Interviewer: The target is a Clp protease N-terminal domain-containing protein from Nocardiopsaceae.

Target sequence: MAPEMVHEDELLPLTPRCASIIRAAERISRSNGSEFIGAEHLFIAILKDEYSIPSQVSRRENGEGGTERLIAALLEFIGTDEYRGIVDESLLRGLENDSE

Starting antibody Fv: VH: QVQLVQSGAEVKKPGSSVKVSCKASGYTFNDLSINWVRQAPGQGLEWIGQILPIFDIANYNAKFQGRVTITVDKSTTTAYMELSSLRSEDTAVYFCAGTDVNDDAYEFPYWGQGTTVTVSS VL: DIQMTQSPSSLSASVGDRVTITCKASQDILDDVAWYQQKPGKAPKFLIYYGDEKAWGVPDRFSGSGSGTDFTLTISSLQPEDFATYFCQQDLLPPRTFGQGTKLEIK

Designer: All the structures and binding outcomes here come from computation, not from measurement.

Interviewer: Numbering each chain sequentially, with antibody residues marked heavy or light, what do heavy F55Y and V101T do in the first round?

Designer: Binding is predicted to stay about the same, so the starting design remains the current lead. In CDR-H2, the tyrosine's hydroxyl allows a hydrogen bond to the backbone of target Y51, but contact with target I53 is lost. In CDR-H3, threonine keeps valine's contact with Y51 and its backbone hydrogen bond to target R17.

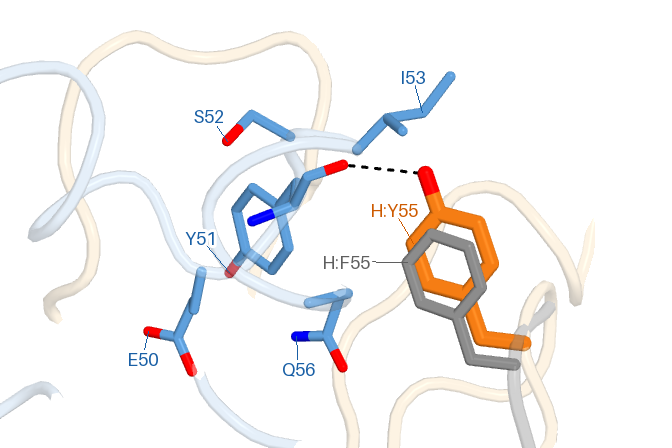
Heavy F55Y near target Y51, I53 and Q56, with the old side chain gray, the new one orange and target residues blue. Throughout, dashed lines are the polar contacts of just the one model drawn; some don't hold up in repeat predictions, and the text doesn't count them.

Interviewer: What about heavy F55Y with light D91Q?

Designer: Again the predicted change is negligible, and neither is kept. The tyrosine bonds to target Y51, this time giving up target Q56. Light 91, in CDR-L3, loses its backbone hydrogen bond to target K48, so gains and losses may cancel.

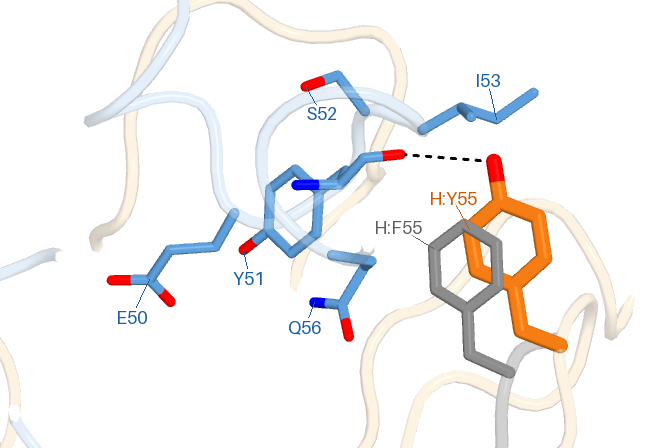
Heavy F55Y beside target Y51, I53 and Q56.

Interviewer: Next come heavy F55G, heavy D103P and light Y50G.

Designer: These are predicted to impair binding and are dropped. The variant cannot be placed reliably, so its contacts are unknown. The glycines remove rings that lay against target Y51, I53, Q56 and R27, a plausible cost, though proline could also distort CDR-H3.

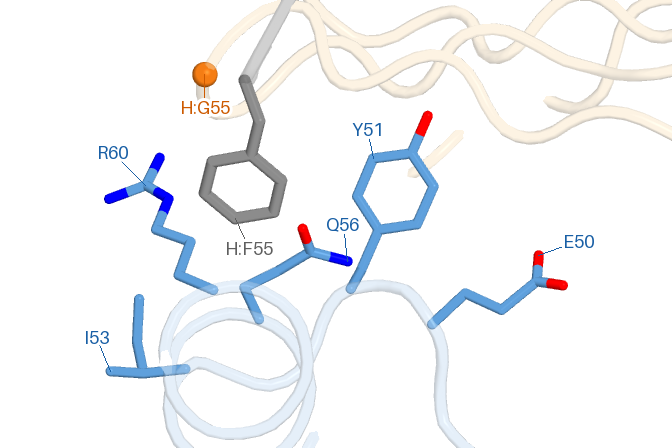
Heavy F55G, overlaid on the earlier design's pose, near target Y51, I53 and Q56.

Interviewer: And heavy F55Y, heavy Y106K and light P94L?

Designer: This combination is predicted to stabilize the complex and becomes the current lead. Heavy Y55 bonds to the target Y51 backbone, and light L94 touches target E68 as proline did. Heavy 106 loses its hydrogen bond to target D49 and only grazes target S20. Elsewhere, heavy Q50, I57 and D104 settle against target E50, Q56 and R23, respectively. A closer overall fit may explain the gain, but no single mutation can be credited.

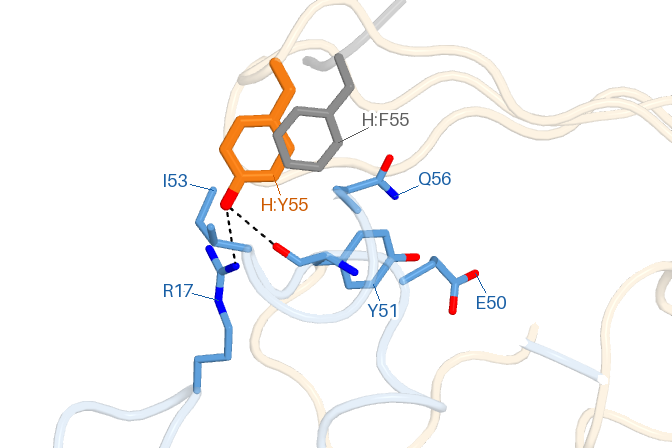
Heavy F55Y among target Y51, I53 and Q56.

Interviewer: How does that lead respond to heavy S33N with light D91L and L92Q?

Designer: The set is predicted to destabilize the complex, so the lead stands. Light Q92 gains a hydrogen bond to target K48, but light 91 loses its own. In CDR-H1, asparagine hardly reaches target Y51, which serine rested against. Those losses may outweigh the new bond.

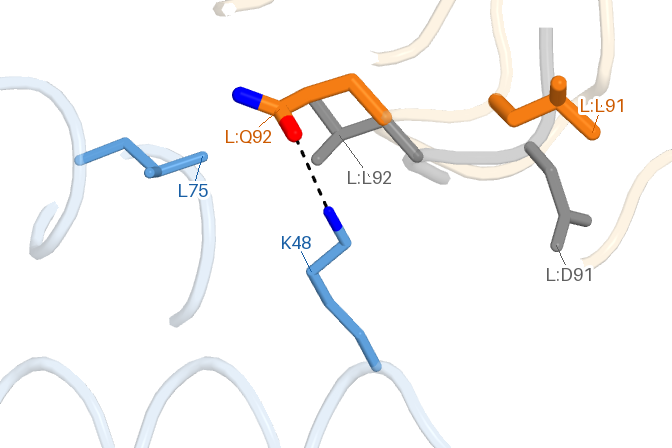
Light L92Q and D91L with target K48 and L75.

Interviewer: What happens with heavy S33W, Y55I and D104H?

Designer: They are predicted to impair binding and are discarded. Tryptophan touches target E50 as well as Y51, but isoleucine cannot make the tyrosine's hydrogen bond and contacts only target Q56. Histidine, usually uncharged, gives up the aspartate's salt bridge to target R23 and hydrogen bond to target S20. Added bulk seems a poor substitute for these polar contacts.

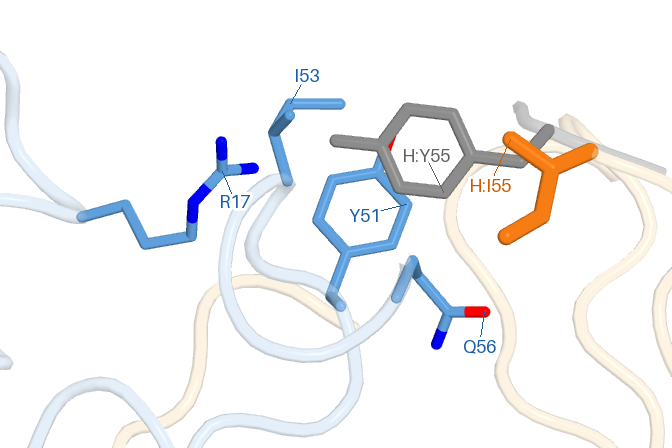
Heavy Y55I near target Y51, I53 and Q56.

Interviewer: And heavy N59I with heavy T99K?

Designer: Predicted binding is essentially unchanged, and so is the lead. Isoleucine rests against target R59, which asparagine only brushed, while position 99 has no stable partner before or after. CDR-H3 gains hydrogen bonds to target R17, but packing against target E50 and R23 loosens.

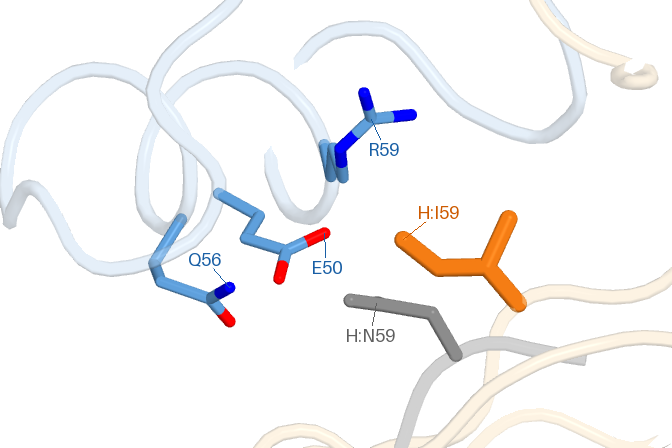
Heavy N59I near target Q56 and R59.

Interviewer: The next round has heavy S33A, heavy V101T and light L30I.

Designer: Together they are predicted to improve binding, and all are carried forward. Heavy A33 and T101 both stay against target Y51, and T101 makes a backbone hydrogen bond to target R17 that valine lacked in the preceding lead. In CDR-L1, I30 covers target I28, S31 and L75, just as leucine did. Some contacts elsewhere fade, including light D91's bond to target K48, so the contacts only partly explain the gain.

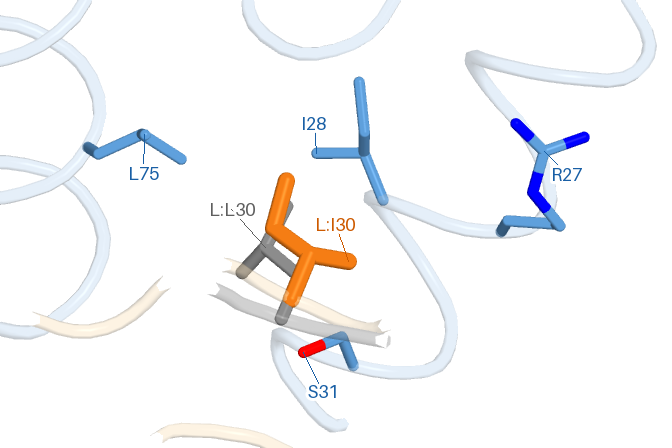
Light L30I against target I28, S31 and L75.

Interviewer: What do heavy T99A and light R96S do?

Designer: The pair is predicted to destabilize the complex and is not kept. Heavy 99 only skims target Y51 either way. The likelier cause is in CDR-L3, where serine loses the arginine's salt bridge to target E50. Light D91 now sits near that glutamate, negative charge facing negative charge.

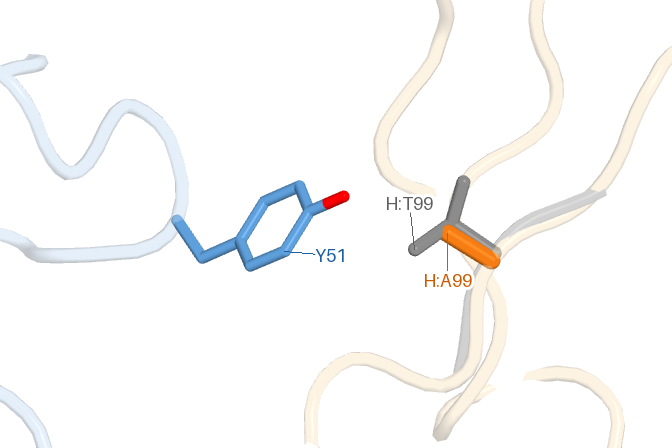
Heavy T99A beside target Y51.

Interviewer: How about light I30L, Y50W and L94Y?

Designer: The lead stays, because these are predicted to impair binding. Leucine keeps the same neighbors, and light Y94 adds target E68 to its contact with R59. In CDR-L2, tryptophan still lies against target R27 but loses the tyrosine's hydrogen bond to it. That may contribute, although the mutations cannot be separated.

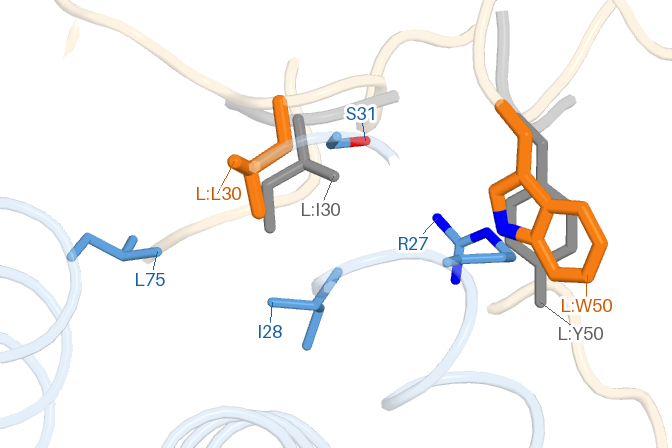
Light I30L and Y50W near target R27, I28, S31 and L75.

Interviewer: And light I30F, D32S and L93Y?

Designer: They are predicted to destabilize the complex severely and are set aside. No dependable pose emerges, so I can only reason from the lead. Serine removes the charge that paired with target K48. The rings may also be too bulky where light I30 met target I28 and light L93 met target I71.

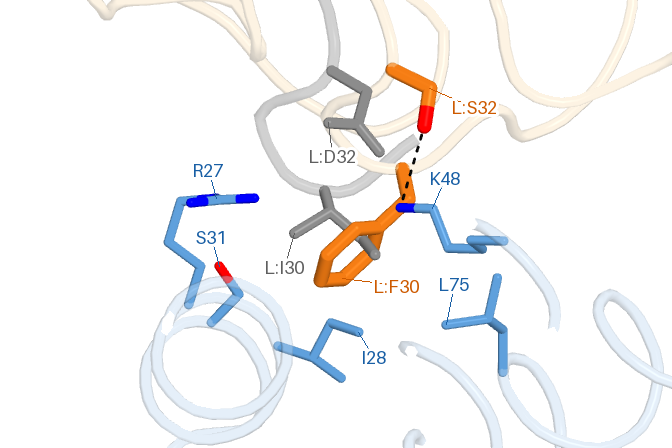
Light I30F and D32S with target I28, S31 and K48.

Interviewer: What if heavy Y55F and T101V restore the starting residues?

Designer: That is predicted to impair binding, so tyrosine and threonine stay. Phenylalanine still touches target I53 and Q56 but has no hydroxyl for the target Y51 backbone. Valine touches target R17 without the backbone hydrogen bond. The forward pair made no clear difference in the first round, so its value appears to depend on the surrounding residues.

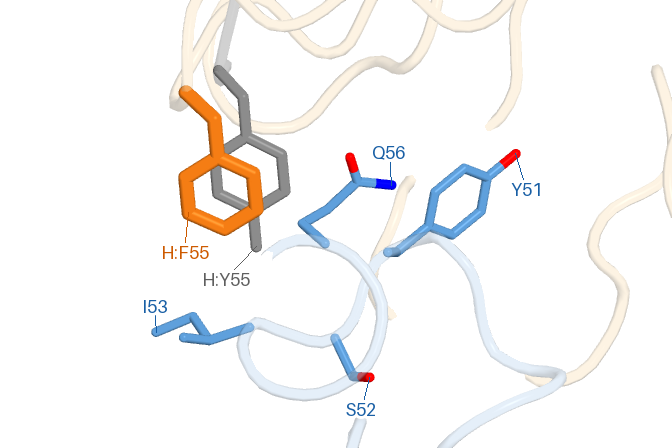
Heavy Y55F near target Y51, I53 and Q56.

Interviewer: Next are heavy E107A and light L92D.

Designer: This pair is predicted to stabilize the complex, giving a new current lead. Light D92 trades leucine's contact with target L75 for a salt bridge to target K48, while light D32 switches from K48 to target R27. An acid suits this positively charged patch. Heavy 107 has no lasting target contact in either form, though removing its charge could help indirectly.

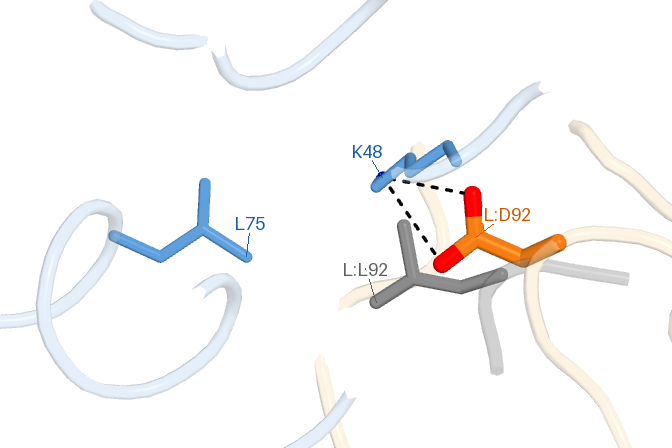
Light L92D with target K48 and L75.

Interviewer: What comes of heavy D104E with light Y50E and R96L?

Designer: They are predicted to impair binding greatly, and none is kept. Heavy E104 retains the salt bridge to target R23. Light E50 scarcely reaches target R27, where the tyrosine ring lay, and light L96 cannot form a salt bridge with target E50. Heavy Q50 and Y55 also lose their hydrogen bonds to target E50 and Y51, suggesting that the grip on this whole loop suffers.

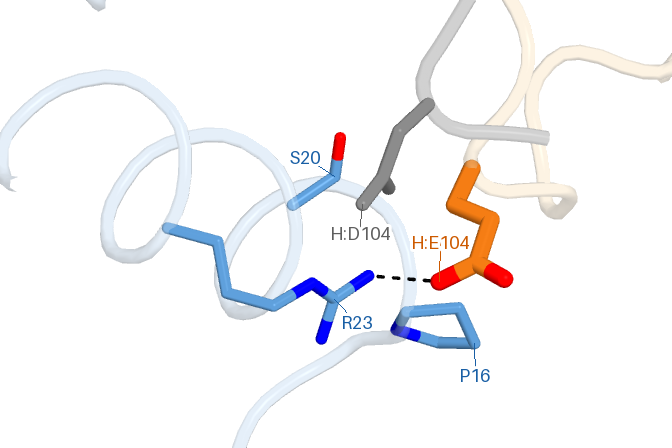
Heavy D104E near target S20 and R23.

Interviewer: And heavy L52I, heavy K106R and light L93I?

Designer: The complex is predicted to be destabilized, so the lead holds. Heavy K106 by now forms a salt bridge with target D49. Arginine keeps it and adds one to target E50, while remaining near the like-charged target R17. Heavy I52 also gains contact with E50, but light I93 loses target I71. That hydrophobic contact may matter more than the added charge pairing.

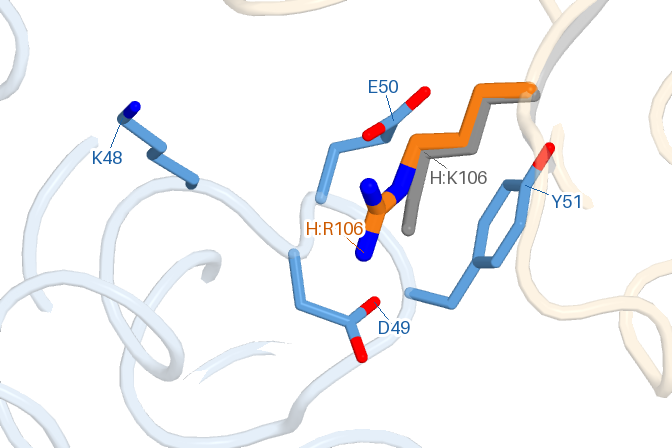
Heavy K106R beside target D49, E50 and Y51.

Interviewer: What about heavy L52I and I57A with light D32N?

Designer: Binding is predicted to be much the same, and the lead is retained. Heavy I52 again touches target E50 and Y51, and heavy 57 stays marginal to target Q56. Light N32 replaces the salt bridge to target R27 with a hydrogen bond. This hints that L52I was not the main problem in the previous round.

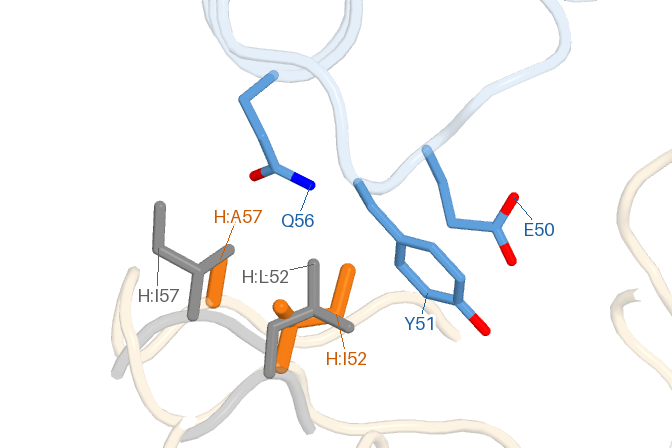
Heavy L52I and I57A near target E50, Y51 and Q56.

Interviewer: Which design comes out best overall?

Designer: The one carrying heavy S33A, F55Y, V101T, Y106K and E107A, with light L30I, L92D and P94L. It is predicted to improve binding greatly over the start, with moderate confidence in the modelled interface.

Its sequences: VH: QVQLVQSGAEVKKPGSSVKVSCKASGYTFNDLAINWVRQAPGQGLEWIGQILPIYDIANYNAKFQGRVTITVDKSTTTAYMELSSLRSEDTAVYFCAGTDTNDDAKAFPYWGQGTTVTVSS VL: DIQMTQSPSSLSASVGDRVTITCKASQDIIDDVAWYQQKPGKAPKFLIYYGDEKAWGVPDRFSGSGSGTDFTLTISSLQPEDFATYFCQQDDLLPRTFGQGTKLEIK

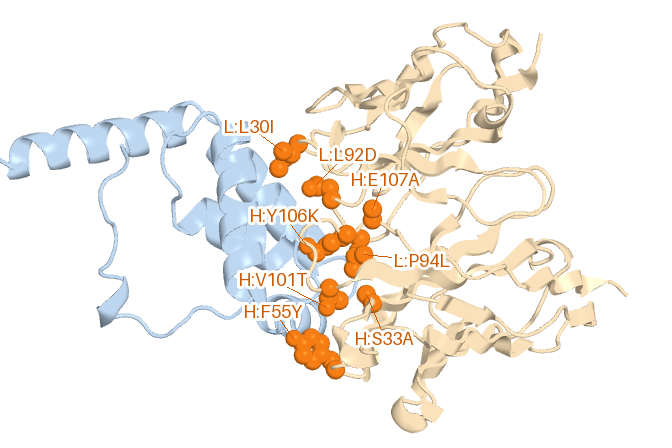
The whole final complex, with the target pale blue, the antibody pale orange and side chains that differ from the start as orange spheres.

Interviewer: So what does this target want from a binder?

Designer: The predictions favor a close hold on the target's D49, E50 and Y51 loop. Around Y51, that means a small residue at heavy 33, an aliphatic one at heavy 52, tyrosine at heavy 55 and threonine at heavy 101. The loop's acids pair with heavy K106 and light R96, supported by a hydrogen bond from heavy Q50.

The target's basic residues call for acids: heavy D104 for R23, light D92 for K48, and light D31 and D32 for R27, although asparagine seems tolerated at light 32. The predictions also favor tyrosine at light 50 against R27, isoleucine at light 30 against I28, and leucine at light 93 against I71.

They argue against losing the arginine at light 96, replacing the tyrosines at heavy 55 and light 50, or putting large rings at light 30 and 93. Since the mutations always came in groups, these preferences are inferences, and an extra contact alone does not ensure better predicted binding.